# Designing a minibinder for FMN dependent NADH:quinone oxidoreductase

The target is FMN dependent NADH:quinone oxidoreductase from Actinomycetota.

Target sequence: MKTLWVRASPKEEHSLSSALAEAFLQAAPSAAVGDVERFSVWSEEMLVFGREAAFAKFAPLYGERRTPEQKQVWSDVLAEIDRVRQFDRLVISSPMWNWHVPHALKAWIDIIVQPMASFTVNERGEHVGTLGAGKPVQLILTRSSAYDGNRADLQDFQRPYLEYVFTMLGYTVETLVVEPTTRWTAEERAQMREAALETARRAGAGLAGGAG

Starting binder sequence: MAEYKKNLMKTFKATGLSKEAKEIAKLLKEKLGLDEEDVVELLAGMLMAVMSSGGEKMKRKLKKLSKKVIKAASEVKEEEFPKVYVAAIEELDN

Here is the predicted structure of the unmutated complex.
Amino acid sequence: MKTLWVRASPKEEHSLSSALAEAFLQAAPSAAVGDVERFSVWSEEMLVFGREAAFAKFAPLYGERRTPEQKQVWSDVLAEIDRVRQFDRLVISSPMWNWHVPHALKAWIDIIVQPMASFTVNERGEHVGTLGAGKPVQLILTRSSAYDGNRADLQDFQRPYLEYVFTMLGYTVETLVVEPTTRWTAEERAQMREAALETARRAGAGLAGGAG
Amino acid sequence: MAEYKKNLMKTFKATGLSKEAKEIAKLLKEKLGLDEEDVVELLAGMLMAVMSSGGEKMKRKLKKLSKKVIKAASEVKEEEFPKVYVAAIEELDN
Repeated sequence: MKTLWVRASPKEEHSLSSALAEAFLQAAPSAAVGDVERFSVWSEEMLVFGREAAFAKFAPLYGERRTPEQKQVWSDVLAEIDRVRQFDRLVISSPMWNWHVPHALKAWIDIIVQPMASFTVNERGEHVGTLGAGKPVQLILTRSSAYDGNRADLQDFQRPYLEYVFTMLGYTVETLVVEPTTRWTAEERAQMREAALETARRAGAGLAGGAG
Repeated sequence: MAEYKKNLMKTFKATGLSKEAKEIAKLLKEKLGLDEEDVVELLAGMLMAVMSSGGEKMKRKLKKLSKKVIKAASEVKEEEFPKVYVAAIEELDN
């Protein structure tokens, strides 16, 4: 059993979404999470999905050979997808940025969502995810405001986007949302933080291990 | 790369075009001198060109494209192949 923890917050000790994922994982049965590998989308190990990667992706549509640099970049993209495929569970912690995900998390999604590598088409022509294979993904999402339908001026593009993408890739998705994360006083924020951590611990403790 | 190739061939099988995919791979290697990686990527490019259509339309386009690519790989010099290939893709919607 191997778990990949994908961290989308660039903050270290100030990241609530990261603290929630840590609490979730620490409370989880060892059989449910096994060895946990940590991966920050902000780390130096994060691939750059830039212009050369985009050119490498589209070269086959033009019947063109990739340059040596483009071949290397594309090989790195496929290797990241294969690396993710080796995990039995994903945990993805993310704040909401601009009603969506942080751009570095989107960049990682653009790396791992690739035709033929992480999804294919079936005999009815429908897209079928091959990366997830029914494996669990735990989303742990934070946002400063509440998106409970009481505010017509607010719309959540974070949760629906992430749930769609990982479901399409073939994962079984569970979502923990903590909102709102801001309060008027420091004492209120500390109380809300502790309650959120306890919620994450209960969710982690509730994970079913293997057959167990 | 191994999982990528596996998914690629599974898709050609699902569309009933496994024989065409093998023939294209053979022609690209033997007539045009492409290495294994370039062959795999060209087959992937063919699928990318049609996969947004879905269903029977996708299968029909892939069959049409496969026939054009077999002909082009048999008849056209390596330096001219990309132009003929792009033209074949552009004609799928005509």

All structures and binding effects described here are computed, and only experiments could confirm them.

## Candidate 1: Gly55Glu

Gly55Glu, in a binder loop, ranks about the same as the starting design, which remains the parent. Glycine makes a backbone hydrogen bond with target Arg124. Glutamate instead rests against that arginine, near the like charge of target Glu126, and binder Lys59 loses its hold on target Glu123. The new packing may offset these costs.

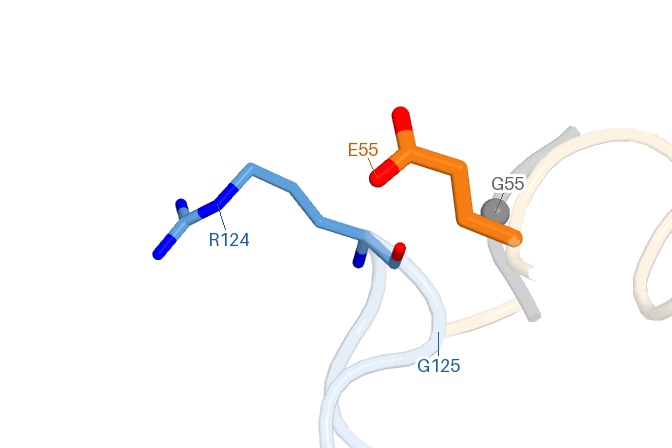
Gly55Glu beside target Arg124 and Gly125, with the old side chain gray, the new one orange and target residues blue. Each close-up shows one of several predicted models, with close polar atoms joined by dashes; some don't hold up in repeat predictions, and the text doesn't count them.

## Candidate 2: Thr15Phe and Leu34Trp

Together, Thr15Phe and Leu34Trp give a better predicted binder, which becomes the parent. In helix 1, threonine has no lasting target contact, whereas phenylalanine reaches target Val121, Asn122 and Glu123. The loop tryptophan keeps leucine's contact with target Arg65, which gains a salt bridge to binder Asp38. Larger side chains plausibly bury more surface, though neither replacement can be credited alone.

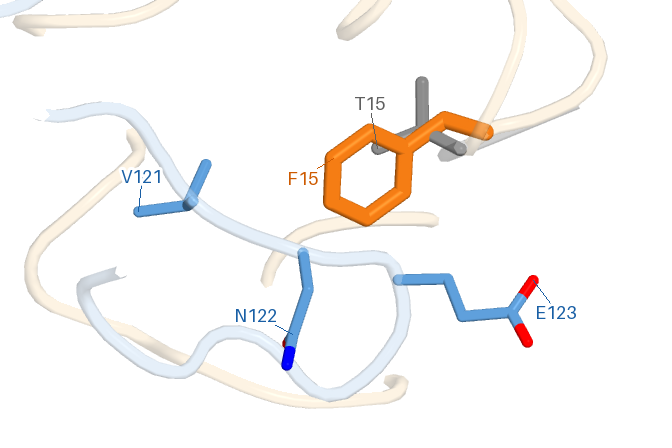
Thr15Phe with target Val121, Asn122 and Glu123.

## Candidate 3: Glu41Ser

With Glu41Ser in helix 3, the design is predicted to bind better, and the replacement is kept. Glutamate forms a salt bridge with target Arg66 and a hydrogen bond to target Trp74; serine simply hydrogen-bonds to Arg66. The contacts alone do not explain the gain, but a short polar side chain may cost less to hold in place.

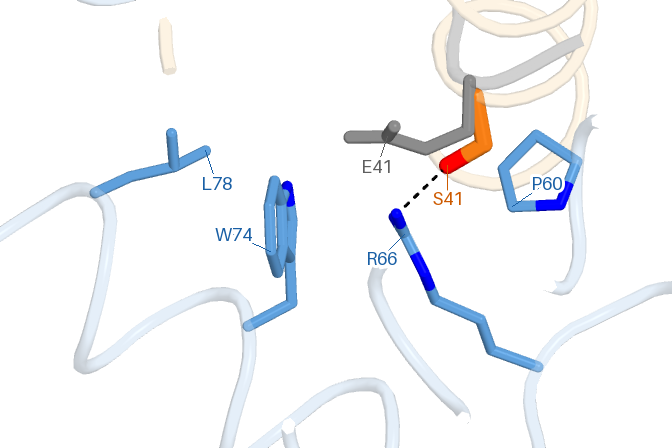
Glu41Ser with target Pro60, Arg66 and Trp74.

## Candidate 4: Tyr4Met and Phe15Leu

Tyr4Met and Phe15Leu, both in helix 1, leave the ranking essentially unchanged, so the parent stays. Methionine retains tyrosine's contacts with target Leu78 and Met116 but loses Ala117, while leucine touches target Glu123 without reaching Val121. Both remain hydrophobic, which may preserve enough of the packing.

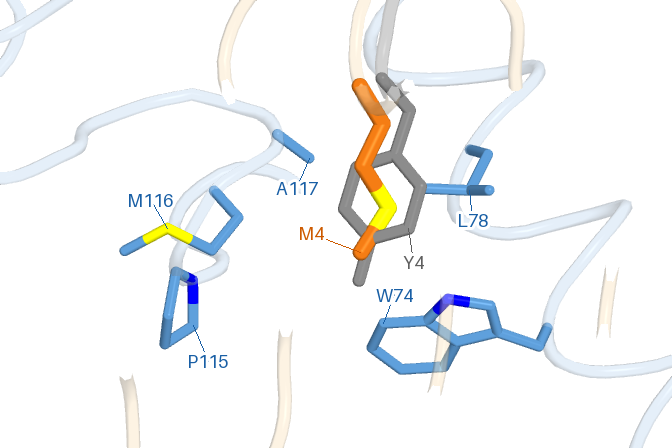
Tyr4Met with target Leu78, Met116 and Ala117.

## Candidate 5: Gly45Glu and Glu78Tyr

The pair Gly45Glu and Glu78Tyr ranks far worse and is discarded. In helix 3, glycine only grazes target Pro60 and Leu61, whereas glutamate presses against both. In helix 5, tyrosine trades a salt bridge with target Arg65 for a hydrogen bond and packing. Crowding a charge against nonpolar residues is a likely penalty, although the tyrosine may contribute.

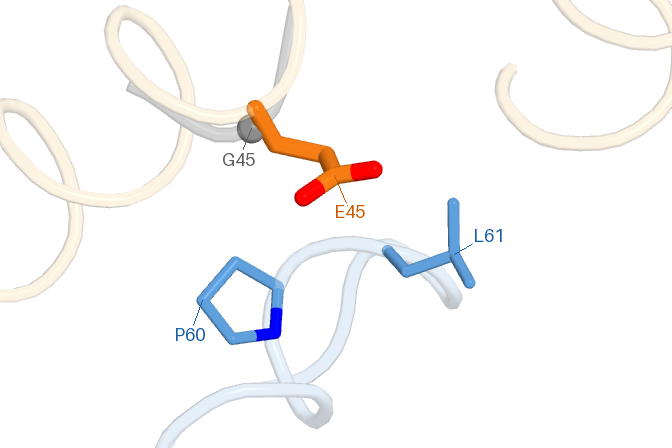
Gly45Glu with target Pro60 and Leu61.

## Candidate 6: Thr11Leu and Phe15His

Combining Thr11Leu and Phe15His gives a comparable predicted binder, and neither is kept. Leucine settles against target Val121, which threonine only brushes. One helical turn away, histidine gives up phenylalanine's contact with that valine but still meets target Glu123. One position may be compensating for the other.

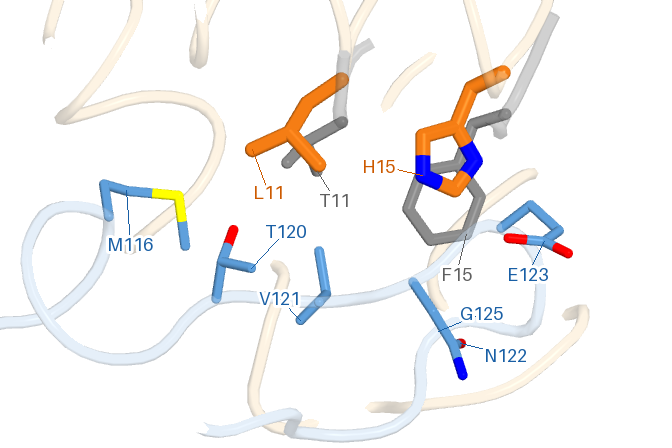
Thr11Leu and Phe15His with target Met116, Val121 and Glu123.

## Candidate 7: Phe15Met and Glu78Asp

Phe15Met with Glu78Asp is about equal by the score, leaving the parent in place. Methionine contacts target Glu123 but not Val121. Aspartate preserves glutamate's salt bridge with target Arg65, although binder Asp38 loses its own. Conserving hydrophobicity at one site and charge at the other may explain the tolerance.

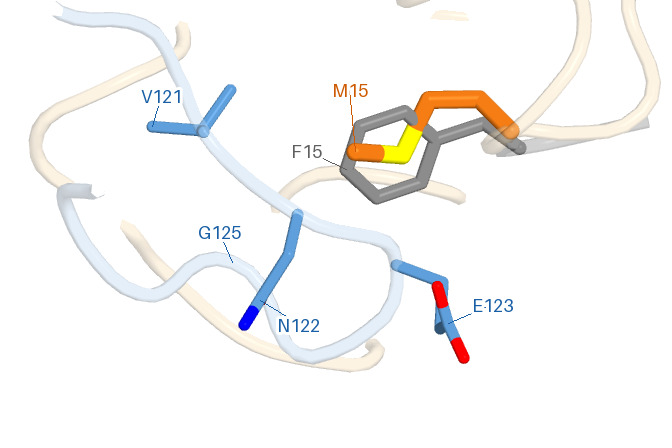
Phe15Met with target Val121, Asn122 and Glu123.

## Candidate 8: Tyr4Leu, Leu8Thr and Glu78Leu

The candidate carrying Tyr4Leu, Leu8Thr and Glu78Leu is expected to be a stronger binder and becomes the parent. Binder Leu4 still meets target Met116 and Ala117, but not target Leu78. In the same helix, Thr8 largely withdraws from target Met116, while binder Asn7 and Ala44 close against it. The binder's own Leu78 lies against target Arg65 without the former salt bridge.

Repacking around the methionine or nonpolar contact along the arginine could help, but the three effects cannot be separated.

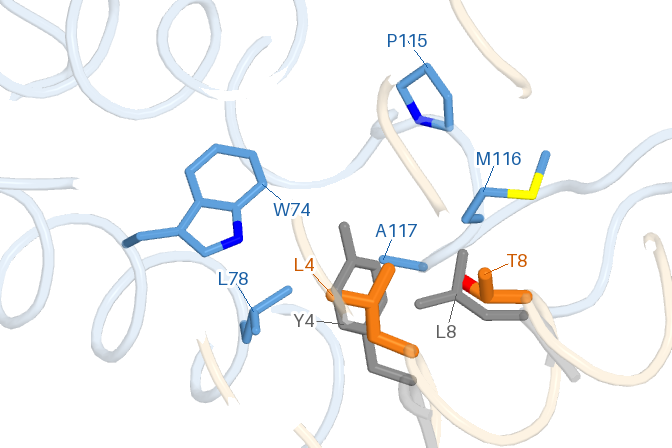
Tyr4Leu and Leu8Thr with target Leu78, Met116 and Ala117.

## Candidate 9: Thr11Ala, Trp34Tyr and Met48Glu

Thr11Ala, Trp34Tyr and Met48Glu together rank about level with the parent and are not adopted. Position 11 stays marginal, and Tyr34 keeps target Arg65 while adding a hydrogen bond to the target's Gly63 backbone. In helix 3, Glu48 retains target Leu61 and Pro115 but loses Lys57. New polar contacts, including a salt bridge from binder Glu3 to target Arg85, may balance the cost of a charge beside nonpolar residues.

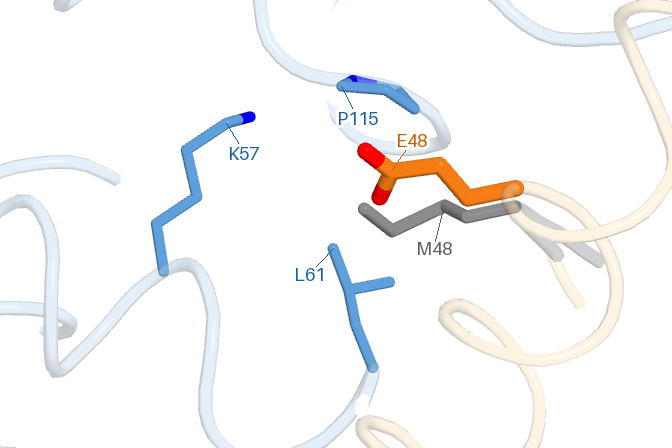
Met48Glu with target Lys57, Leu61 and Pro115.

## Candidate 10: Gly55Gln

The Gly55Gln candidate is predicted to bind about as well as the parent, so glycine stays. Glutamine exchanges the backbone hydrogen bond to target Arg124 for contact with target Gly125. As with glutamate, a longer side chain here seems to offer no net benefit.

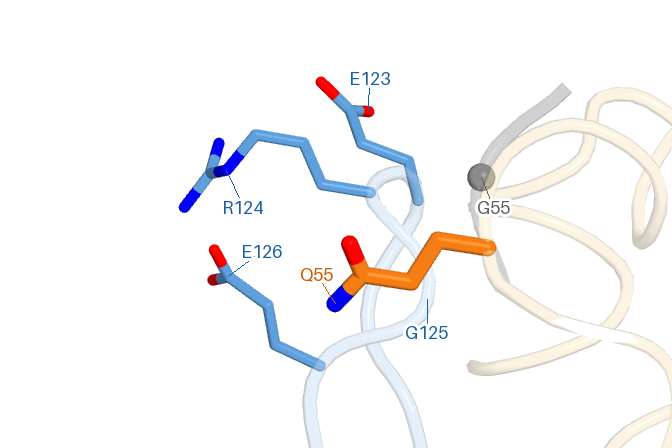
Gly55Gln with target Arg124, Gly125 and Glu126.

## Candidate 11: Ser41Val and Leu42Pro

Ser41Val and Leu42Pro produce a far poorer predicted binder, and both are dropped. Valine touches target Pro60 but cannot make serine's hydrogen bond to target Arg66. Proline loses leucine's contact with target Gly63 and, lacking an amide hydrogen, may distort helix 3. Nearby binder Glu37 and Asp38 also lose contacts, consistent with distortion, though either replacement could be responsible.

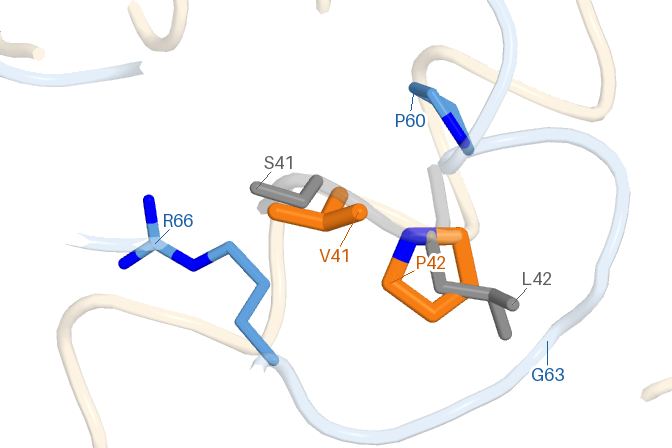
Ser41Val and Leu42Pro with target Pro60, Gly63 and Arg66.

## Candidate 12: Glu3Trp and Asn7His

Introducing Glu3Trp and Asn7His into helix 1 hardly alters the ranking, and the parent is retained. Tryptophan leans on target Arg85 as glutamate does. Histidine preserves asparagine's hydrogen bond to the target's Met116 backbone and adds contact with target Thr130. Both appear to fill the existing roles.

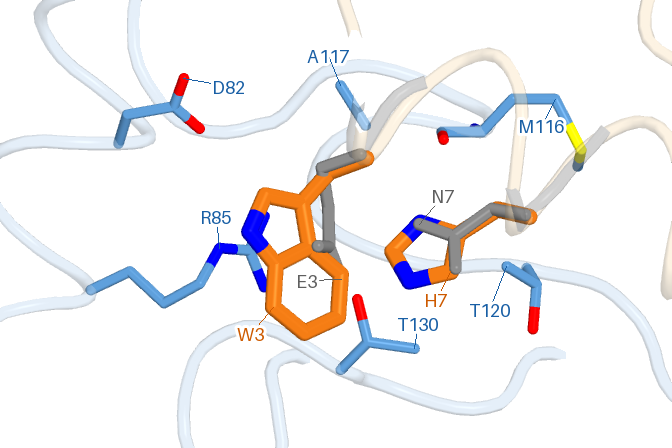
Glu3Trp and Asn7His with target Arg85, Met116, Thr120 and Thr130.

## Candidate 13: Met48Leu, Tyr85Glu and Ile89Tyr

The combination of Met48Leu, Tyr85Glu and Ile89Tyr is far inferior by the score and is set aside. In helix 5, Tyr85 hydrogen-bonds to the target's Pro60 backbone and covers target Leu61, Tyr62 and Gly63. Glutamate loses all of this, and Tyr89 finds no stable partner on the target. Leu48 keeps target Pro115 but exchanges Lys57 and Leu61 for Phe58. Losing Tyr85 is the likeliest cause, although it is not tested alone.

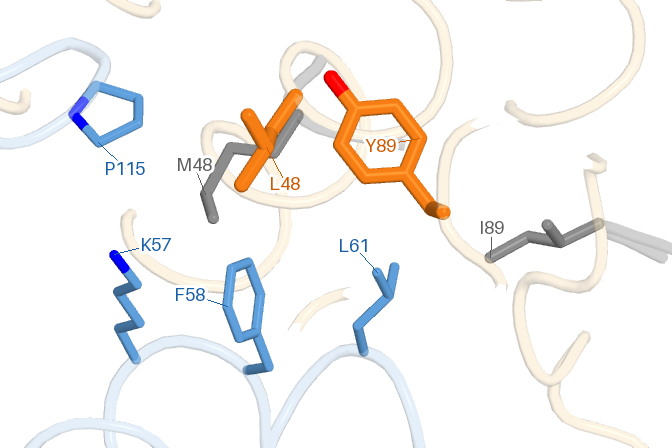
Met48Leu and Ile89Tyr with target Lys57, Phe58, Leu61 and Pro115.

## Candidate 14: Leu4Met

Leu4Met gives a similar predicted binder and is not carried forward. Methionine keeps target Met116 and reaches target Leu78 in place of Ala117. This single replacement suggests that position 4 accepts hydrophobic side chains of different shapes.

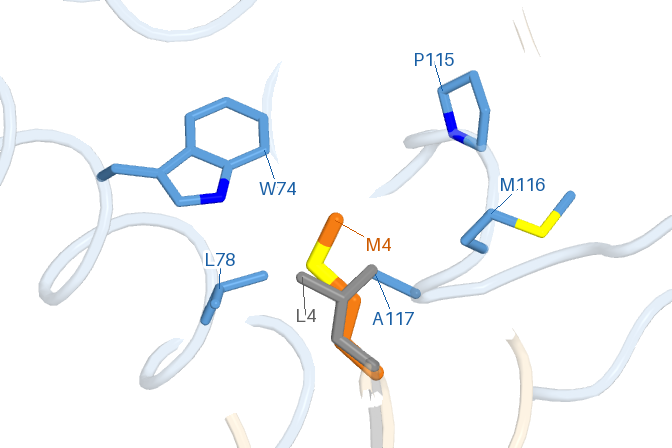
Leu4Met with target Leu78, Met116 and Ala117.

## Candidate 15: Trp34Tyr, Ser41Asp and Gly45Ala

With Trp34Tyr, Ser41Asp and Gly45Ala, the design ranks much like the parent, which stands. Tyrosine maintains contact with target Arg65, and aspartate replaces serine's hydrogen bond to target Arg66 with a salt bridge. Alanine meets target Pro60 and Leu61 more fully than glycine. The result suggests that length matters more than charge at position 41, and that position 45 has room for a methyl group.

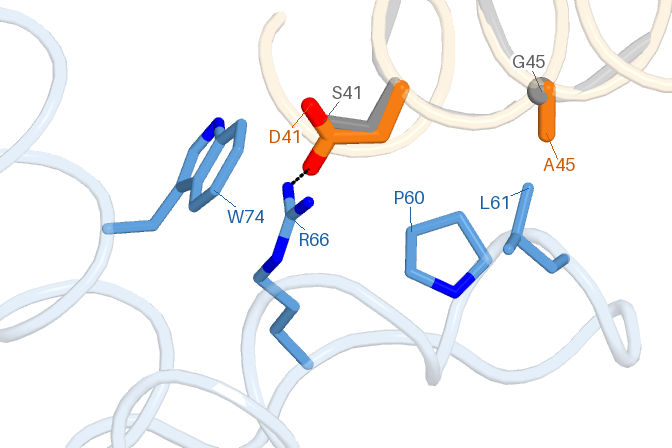
Ser41Asp and Gly45Ala with target Pro60, Leu61 and Arg66.

## The resulting design

Candidate 8 is the best overall and ranks far better than the start, with a confidently predicted interface. It carries Tyr4Leu, Leu8Thr, Thr15Phe, Leu34Trp, Glu41Ser and Glu78Leu.

Final binder sequence: MAELKKNTMKTFKAFGLSKEAKEIAKLLKEKLGWDEEDVVSLLAGMLMAVMSSGGEKMKRKLKKLSKKVIKAASEVKLEEFPKVYVAAIEELDN

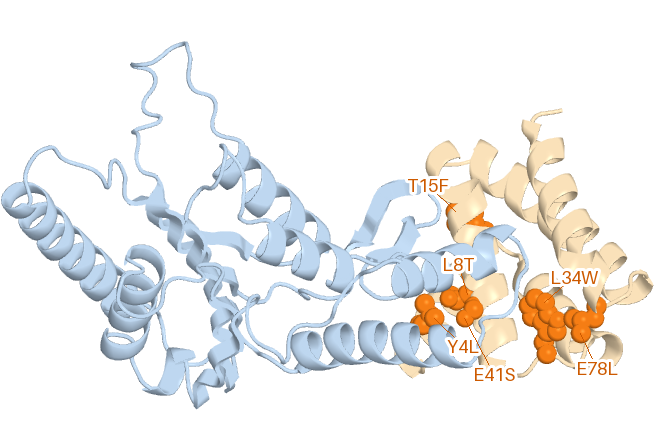
The final complex, with the target pale blue, the binder pale orange and side chains that differ from the start as orange spheres.

## What this target wants from a binder

The predictions favor hydrophobic cover around target Met116, supplied by binder Ala44, Leu47 and a leucine or methionine at position 4, with a hydrogen bond from position 7. They also favor a sizeable side chain at position 15 against target Glu123 and an aromatic one at 34 against target Arg65. Binder position 78 needs no salt bridge to that arginine.

Near target Arg66, the predictions prefer a short polar residue at position 41, where serine gives the only gain traced to a single replacement. Along target Pro60 to Gly63, they favor keeping binder Tyr85, Leu42 and a small residue at 45. The changes to avoid, each inferred from combined replacements, are a bulky charged residue at 45, valine and proline at 41 and 42, and loss of the tyrosine at 85.